Mutating a nanobody against an Escherichia coli alpha/beta hydrolase

The starting design was a 112-residue nanobody modelled with all three CDR loops and some framework against a largely helical face of an Escherichia coli alpha/beta hydrolase. All structures and binding effects described here were computed, and none was measured.

Target: YIRRSVYAYDKWHLQRHRIGVLGFSAGGHIASTFVNQICDFKRSSDSKEQEIFAIPDFVGLIYPVISMKDDVTHPGSRKQLLGDNSTSENIIQYSADLNVTSCFPPVFLLHCCDDDLVSIENSLLMYRGLIEKGVSAEMHLYEKGGHGFSIQWATDLSVGGWIKLFMDWMYSHGFK

Starting nanobody: EVQLVESGGGLVQAGGSLRLSCVASGITIGFNAMAWYRQPPGNERDWVATIFGELTKYADSVKGRFTVSRDNAKNTLYLQMNSLEPEDTATYYCWDYRFKIWGQGTLVTVSS

Backbone model:
């Protein structure tokens, strides 16, 4: 599960001068937590620490795991990261929506309401966290499409056009 | 409670090696950005090495001699220190950038 998520994380690296991150499913949790942690690192590191990891120019979160809370999380992803006995501190610090800061780059979110593996509540919580911090975010919610359609297009469902919408969004922000 | 505890320090002759450990409790270190710092006697804390996920970075003074790593199953961060020099004498601390906590430190003394 984690290896598949890691592949999704790296798939959309753009040209050298523009770096985006695209995370699918548990890869969305990795991507969003990574950005939160880079933002924390840049705020707290001193000038003697090297350069560091760059903040991506944009983040795409596609049916993402976000929250580690009991009634929202994907249980398999939480178990893999936190084990069977999660403390409230681990739950708060690994719920990506609760740790967004204004440092977060522009975000594209996509989720289907009939996703029975990763609740759409993950995307709703993330969107709210982003807009509360003034982060530019666009969210596309679809009635049907389930989970795991990846970059393949479902030609007879409205969600099937999502990659074009993602590309148009990138163009509107000047990312190519 | 939430804490980081360093161990593995001690007295070693120049050219020797030590492996420091930092065990976390009350939190999961996961792929968090974490670092080793050191405070030489009478000086400020200086950055030594950072790990974030699988990426590592080192201060120039330790590059090639020190290796930072972690073992998530043991919730532990490590610093392997080789080819130690008297200038490496310091109290070594681990730091977690996500949880914003320091360990209590472990003393390394490198004698000539």
């Amino acid at each position: 599960y984690i290896r598949r998520s890691v592949y999704a994380y790296d798939k959309w690296h753009l040209q050298r001068h523009r770096i985006g991150v695209l995370g699918f499913s548990a890869g969305g949790h990795i991507a969003s937590t990574f950005v939160n942690q880079i933002c924390d690192f840049k705020r707290s590191s001193d000038s003697k620490e090297q350069e560091i990891f760059a903040i991506p120019d944009f983040v795409g979160l596609i049916y993402p795991v976000i929250s580690m809370k009991d009634d929202v999380t994907h249980p398999g992803s939480r178990k893999q990261l936190l084990g069977d006995n999660s403390t409230s501190e681990n739950i708060i610090q690994y719920s990506a929506d609760l740790n967004v800061t204004s440092c977060f780059p522009p975000v594209f979110l996509l989720h289907c309401c009939d996703d029975d593996l990763v609740s759409i509540e993950n995307s709703l919580l993330m969107y709210r966290g982003l807009i509360e911090k003034g982060v530019s975010a666009e969210m596309h919610l679809y009635e049907k499409g389930g989970h795991g359609f990846s970059i393949q297009w479902a030609t007879d469902l409205s969600v099937g056009g999502w990659i074009k919408l993602f590309m148009d969004w990138m163009y509107s922000h000047g990312f190519k | 409670e939430v804490q980081l505890v360093e161990s593995g320090g001690g007295l070693v002759q120049a050219g020797g090696s030590l492996r420091l450990s930092c065990v976390a409790s009350g939190i999961t270190i996961g792929f968090n950005a974490m670092a080793w710092y050191r405070q030489p006697p009478g000086n400020e804390r200086d950055w030594v090495a950072t790990i974030f996920g699988e990426l590592t970075k080192y201060a120039d003074s330790v590059k090639g001699r020190f290796t930072v790593s972690r073992d998530n199953a043991k919730n532990t961060l490590y610093l392997q220190m080789n080819s130690l020099e008297p200038e490496d004498t310091a109290t070594y601390y681990c730091w977690d950038y996500r949880f914003k906590i320091w360990g209590q430190g472990t003393l390394v003394t490198v004698s000539s």

Numbering is sequential along each chain. In CDR1, Thr28 lay against target Leu82 and hydrogen bonded to Asn90 and Tyr94, Phe31 rested on Thr33 and Gln37, and Asn32 bonded to Gln37 and Tyr94. In CDR2, Phe52 covered target Phe34, Gln37, Ile38 and Phe53. In CDR3, Tyr97 leaned on target Phe41 and Arg98 formed a salt bridge with Asp40, while framework Tyr37 and Trp47 met target Glu49.

Each mutant was made from the best design so far, called the reference. Mutated positions are always the nanobody's.

The first mutant combined isoleucine 29 to glutamine with tyrosine 97 to asparagine. Predicted recognition of the target was poorer than in the reference, and no reliable pose emerged. Ile29 had only grazed target Tyr94, whereas Tyr97 had covered Phe41 and hydrogen bonded to Glu49. Losing that ring was a plausible cause, though the two mutations were not separated.

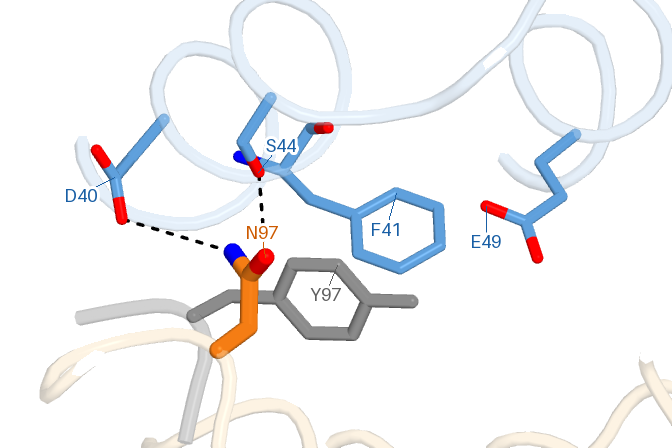
Tyrosine 97 to asparagine near target Asp40, Phe41, Ser44 and Glu49, with the old side chain gray, the new one orange and target residues blue. Dashes in these pictures mark polar contacts in a single prediction; the discussion ignores those that don't recur across predictions.

There was reason to expect that threonine 50 to isoleucine, in CDR2, made binding neither stronger nor weaker. Threonine had just brushed target Phe41, Glu49 and Phe53, while isoleucine settled against Phe41, Ile52 and Phe53. The closer hydrophobic contact brought no evident benefit, and Thr50 stayed.

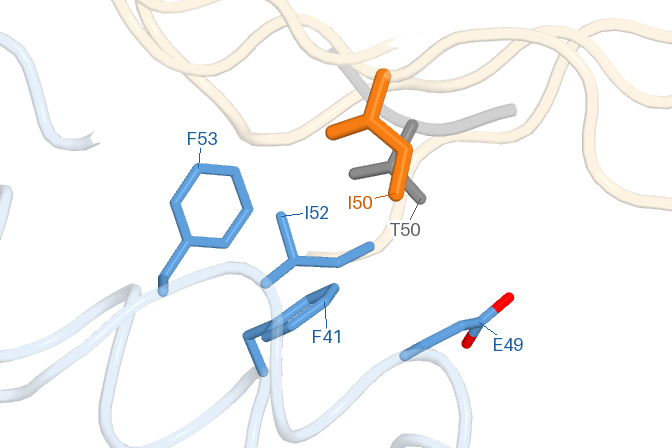
Threonine 50 to isoleucine beside target Phe41, Glu49, Ile52 and Phe53.

With phenylalanine 52 to tyrosine and tyrosine 97 to aspartate, the nanobody was predicted to bind less strongly than the reference, and it could not be placed with confidence. One mutation brought a hydroxyl to the mostly nonpolar patch of target Phe34, Ile38 and Phe53. The other replaced the ring on target Phe41 with a negative charge near Glu49. Either could have been responsible.

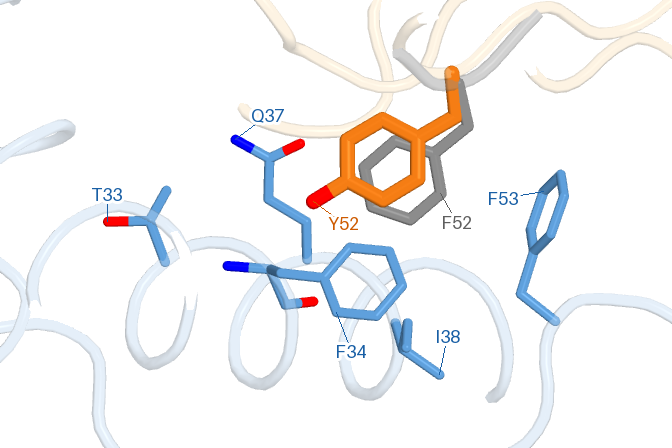
Phenylalanine 52 to tyrosine, overlaid on the earlier pose, with target Phe34, Gln37, Ile38 and Phe53.

The asparagine 32 to aspartate mutant probably bound worse, by prediction, and had no dependable pose. Asn32 had hydrogen bonded to target Gln37 and Tyr94. Aspartate has nearly the same shape but is charged and cannot donate a side-chain hydrogen bond, which suggested that this site needed a neutral partner or a donor.

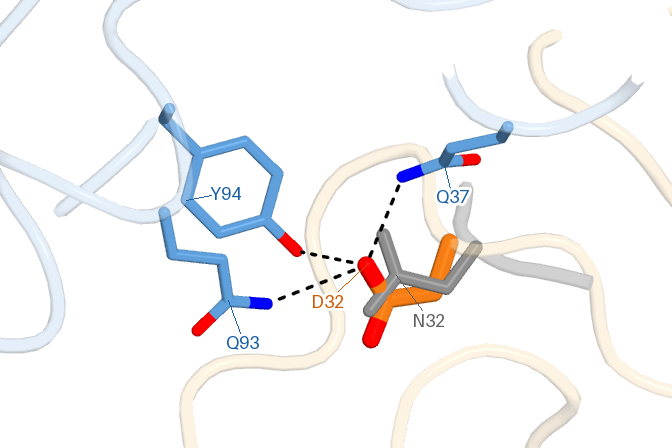
Asparagine 32 to aspartate near target Gln37, Gln93 and Tyr94.

In the mutant pairing threonine 28 to leucine with glutamate 54 to glycine, computed recognition was poorer, and the pose was uncertain. Leucine gave up the hydroxyl with which Thr28 had bonded to target Asn90. Glu54 had no consistent target contact, but glycine could have loosened CDR2. The pair did not show which mattered.

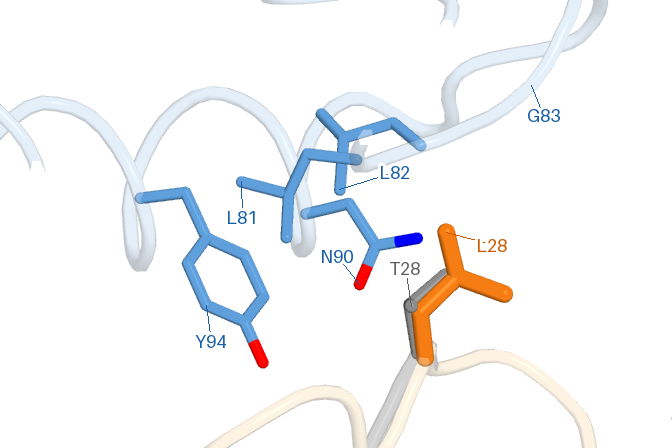
Threonine 28 to leucine, overlaid on the earlier pose, with target Leu81, Leu82, Asn90 and Tyr94.

Phenylalanine 31 to histidine was expected to weaken binding, and it too left no convincing pose. The phenyl ring had rested on target Thr33 and Gln37. A smaller, more polar ring presumably filled that space less well and cost more to bury.

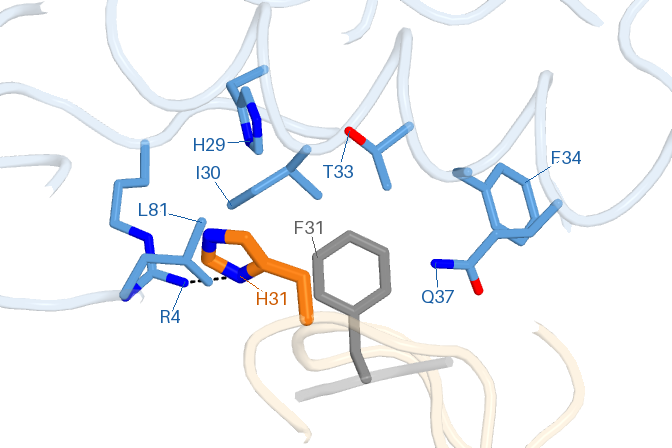
Phenylalanine 31 to histidine near target His29, Thr33, Gln37 and Leu81.

The phenylalanine 52 to isoleucine mutant seemed, in the model, to bind far more strongly than the reference. Isoleucine kept the contacts with target Phe34, Gln37, Ile38 and Phe53 and added Phe41. In CDR1, Thr28 now lay against target Tyr94, and both its backbone and Asn32 bonded to Gln93. The compact, branched side chain may have fitted between the target's rings and let the whole nanobody seat better. This became the reference.

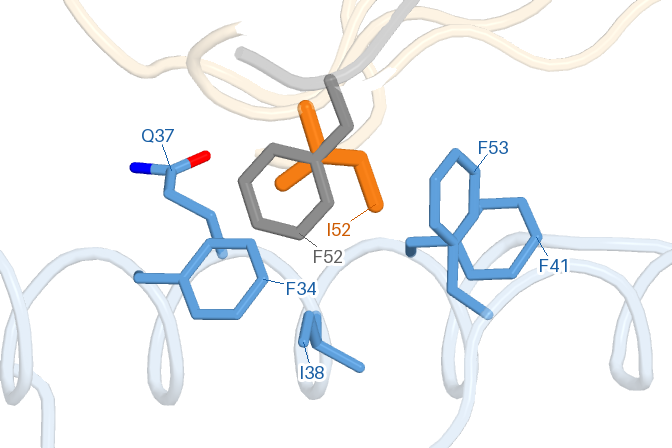
Phenylalanine 52 to isoleucine among target Phe34, Gln37, Ile38, Phe41 and Phe53.

Asparagine 32 to histidine together with leucine 55 to tyrosine gave probably better binding in the prediction. His32 kept the bond to target Gln93 and traded those to Gln37 and Tyr94 for ring contact with Tyr94. Tyr55 retained leucine's contact with target Phe34, added Phe53 and hydrogen bonded to Ser5. Broader ring packing may have outweighed Thr28's lost contacts with target Leu82, Asn90 and Gln93. Neither mutation could take sole credit, and both were carried forward.

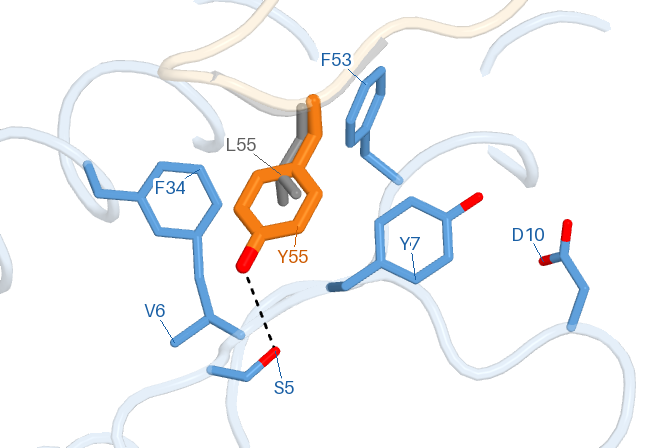
Leucine 55 to tyrosine near target Ser5, Phe34 and Phe53.

With isoleucine 27 to valine and isoleucine 52 to leucine, predicted recognition was much poorer. Val27 lost a faint contact with target Gln93 and Tyr94, and Leu52 held Gln37, Ile38 and Phe53 but let go of Phe34 and Phe41. The pose shifted, pulling Thr28 off target Tyr94. This hinted that branching mattered at position 52, although valine may have contributed.

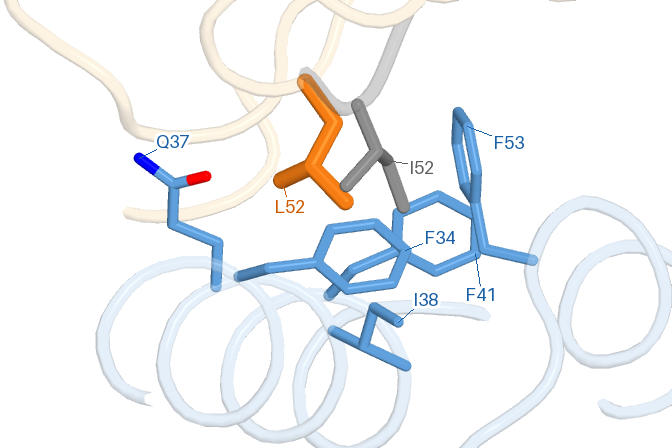
Isoleucine 52 to leucine among target Phe34, Gln37, Ile38, Phe41 and Phe53.

There was reason to expect weaker binding from lysine 57 to alanine. Alanine still touched target Ile52 and Phe53, as lysine had, but nearby Tyr55 came off Phe53. The long lysine chain may have supplied more packing surface and supported that tyrosine. New hydrogen bonds from CDR1 apparently did not compensate.

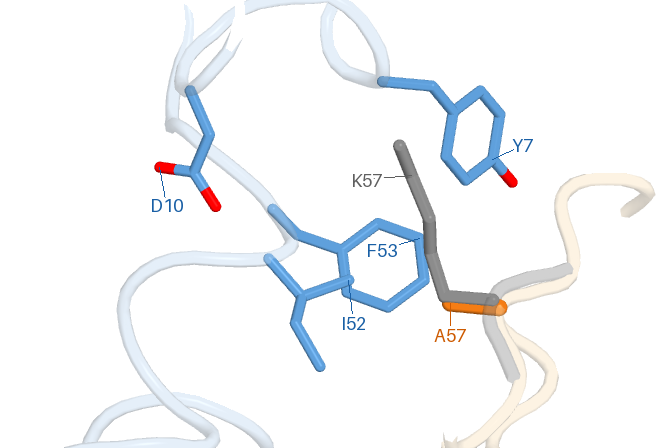
Lysine 57 to alanine beside target Ile52 and Phe53.

The tyrosine 55 to methionine mutant was modelled as binding about as strongly as the reference. Methionine kept the packing against target Phe34 and Phe53 without the bond to Ser5, so hydrophobic coverage appeared to matter more than the hydroxyl. Tyr55 was retained.

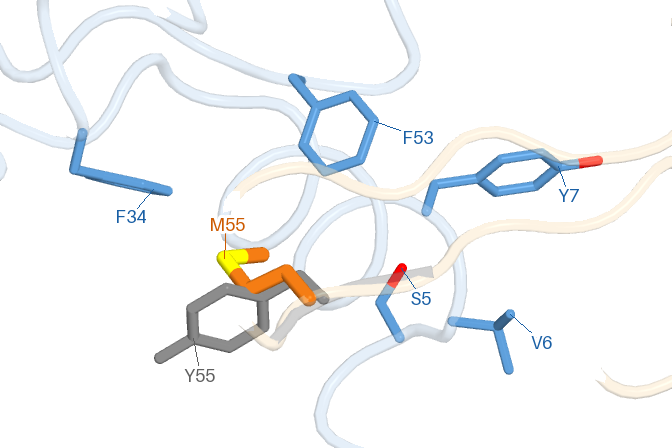
Tyrosine 55 to methionine near target Ser5, Phe34 and Phe53.

Histidine 32 to tyrosine with lysine 57 to isoleucine was predicted to bind far worse. The nanobody took a different pose, in which Tyr32 left target Gln93 and Tyr94 for His29, Ile30, Thr33 and Leu81, and Ile57 touched only Phe53. Tyrosine may have been too large for the histidine's site, but losing Lys57 had already been unfavorable on its own.

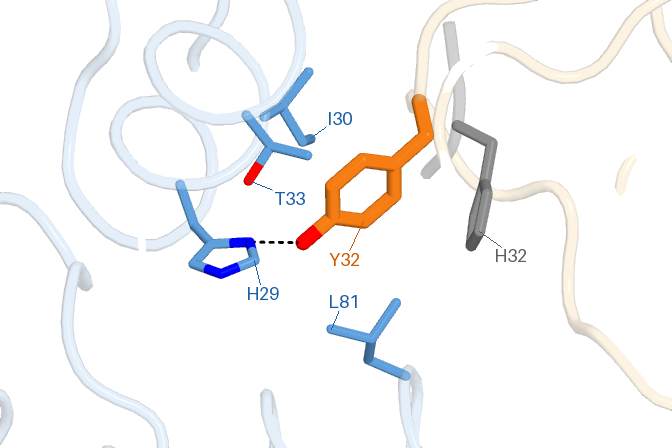
Histidine 32 to tyrosine, with the old binder overlaid on the new pose, near target His29, Ile30, Thr33 and Leu81.

When threonine 28 to leucine was made alone, computed recognition improved over the reference. Threonine by then contacted only target Tyr94. Leucine kept that packing and backbone hydrogen bond while reaching Leu82, Asn85 and Asn90, and Phe31 also met Leu82. The added nonpolar contact seemed to outweigh bonds lost by His32 and Ala33, and this became the reference. The earlier leucine mutant had included Gly54 and come from a design where Thr28 still bonded to target Asn90, and either difference could explain the contrast.

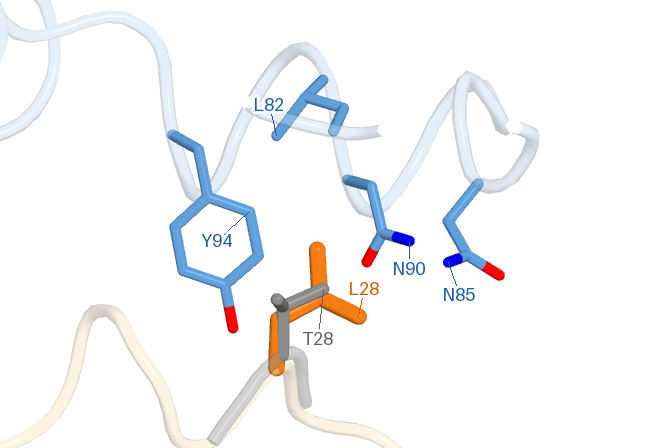
Threonine 28 to leucine beside target Leu82, Asn85, Asn90 and Tyr94.

Lysine 100 to glutamate, in CDR3, was expected to leave binding much as it was. Lysine had lain against target Ser44. Glutamate did too, adding a hydrogen bond to it and a salt bridge with Arg43. Water may have competed for these groups, leaving little net gain, and the mutation was not kept.

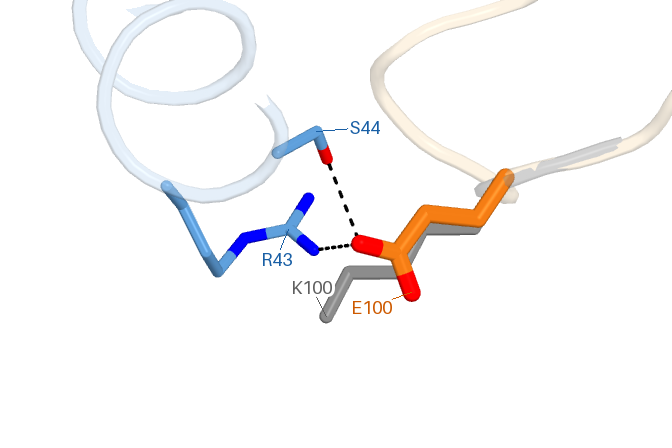
Lysine 100 to glutamate beside target Arg43 and Ser44.

The glycine 30 to methionine mutant also seemed, as modelled, to bind about as strongly as the reference. Glycine had skimmed target Gln37, and methionine only skimmed Gln37 and Leu81, while Phe31 lost its backbone bond to Gln37. There was apparently room here but little to grip, so Gly30 stayed.

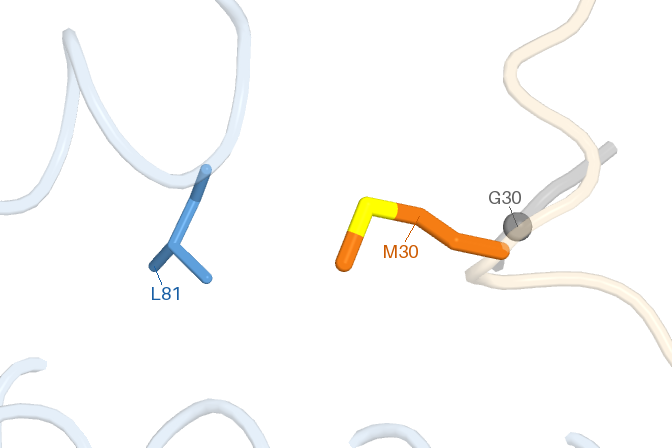
Glycine 30 to methionine near target Leu81.

Leucine 28 to tryptophan probably bound worse, according to the prediction. The indole touched target Leu82, Asn85 and Tyr94, as leucine had, and reached Leu81, but Phe31 lost its contacts with His29, Gln37 and Leu82. The larger side chain seemed to gain ground at its neighbor's expense.

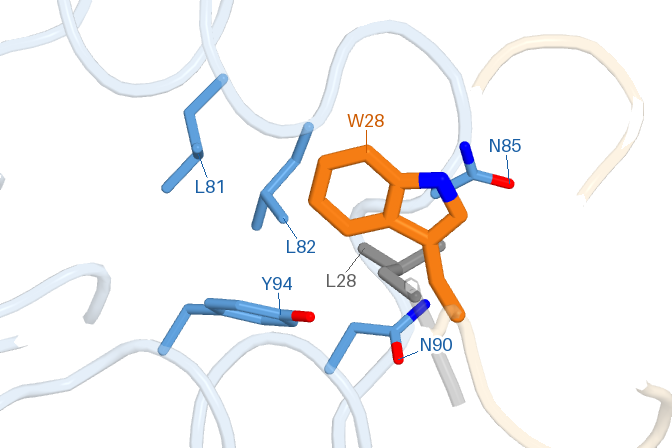
Leucine 28 to tryptophan among target Leu81, Leu82, Asn85, Asn90 and Tyr94.

With glycine 30 to methionine and threonine 50 to isoleucine combined, predicted recognition was about equal to the reference's. Met30 again only grazed the target, and Ile50 added target Ile52 to threonine's contacts with Phe41 and Phe53. Phe31 lost its bond to target Gln37, and nanobody Asp46 came close to the like-charged target Glu49. Neither mutation was adopted.

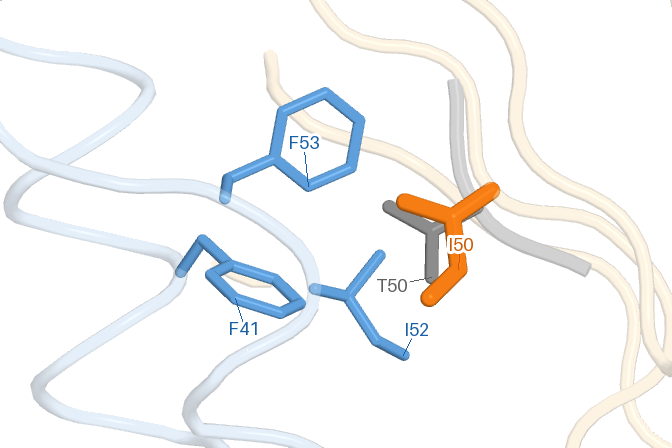
Threonine 50 to isoleucine beside target Phe41, Ile52 and Phe53.

There was reason to expect that leucine 28 to arginine made binding much weaker. Arginine lay along target Asn90 and made backbone bonds to it and Tyr94, but gave up leucine's packing on Leu82, Asn85 and Tyr94. Phe31 also came away from target His29 and Leu82. A charge with no salt bridge was probably a poor substitute in this partly nonpolar site.

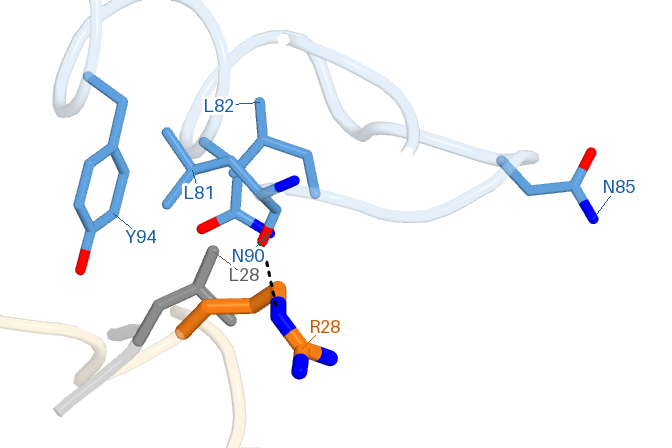
Leucine 28 to arginine among target Leu81, Leu82, Asn85, Asn90 and Tyr94.

The best design overall carried threonine 28 to leucine, asparagine 32 to histidine, phenylalanine 52 to isoleucine and leucine 55 to tyrosine. It had a confidently modelled interface and was predicted to bind far better than the start.

Final nanobody: EVQLVESGGGLVQAGGSLRLSCVASGILIGFHAMAWYRQPPGNERDWVATIIGEYTKYADSVKGRFTVSRDNAKNTLYLQMNSLEPEDTATYYCWDYRFKIWGQGTLVTVSS

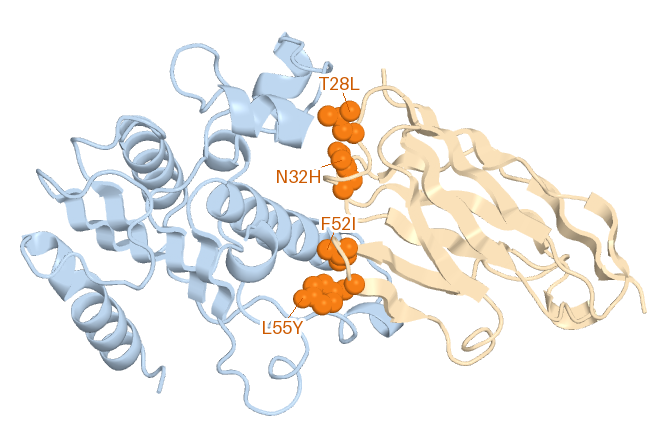
The final complex, with the target pale blue, the nanobody pale orange and side chains that differ from the start as orange spheres.

The predictions favored well-fitted hydrophobic side chains in two areas. On target Phe34, Ile38, Phe41 and Phe53, they favored isoleucine at nanobody position 52, supported by tyrosine or methionine at 55 and lysine at 57. Around target Leu82 and Tyr94, they favored leucine at 28, phenylalanine at 31 and histidine at 32, though histidine was only introduced alongside Tyr55. Tyr97 on target Phe41 and the Arg98 salt bridge with Asp40 persisted, but neither was tested alone.

Extra contacts from positions 30, 50 and 100 made no clear difference. The predictions argued against tryptophan or arginine at 28, histidine at 31, aspartate at 32 and alanine at 57. Less firmly, since they came in pairs, they also disfavored leucine or tyrosine at 52, tyrosine at 32 and small polar residues at 97.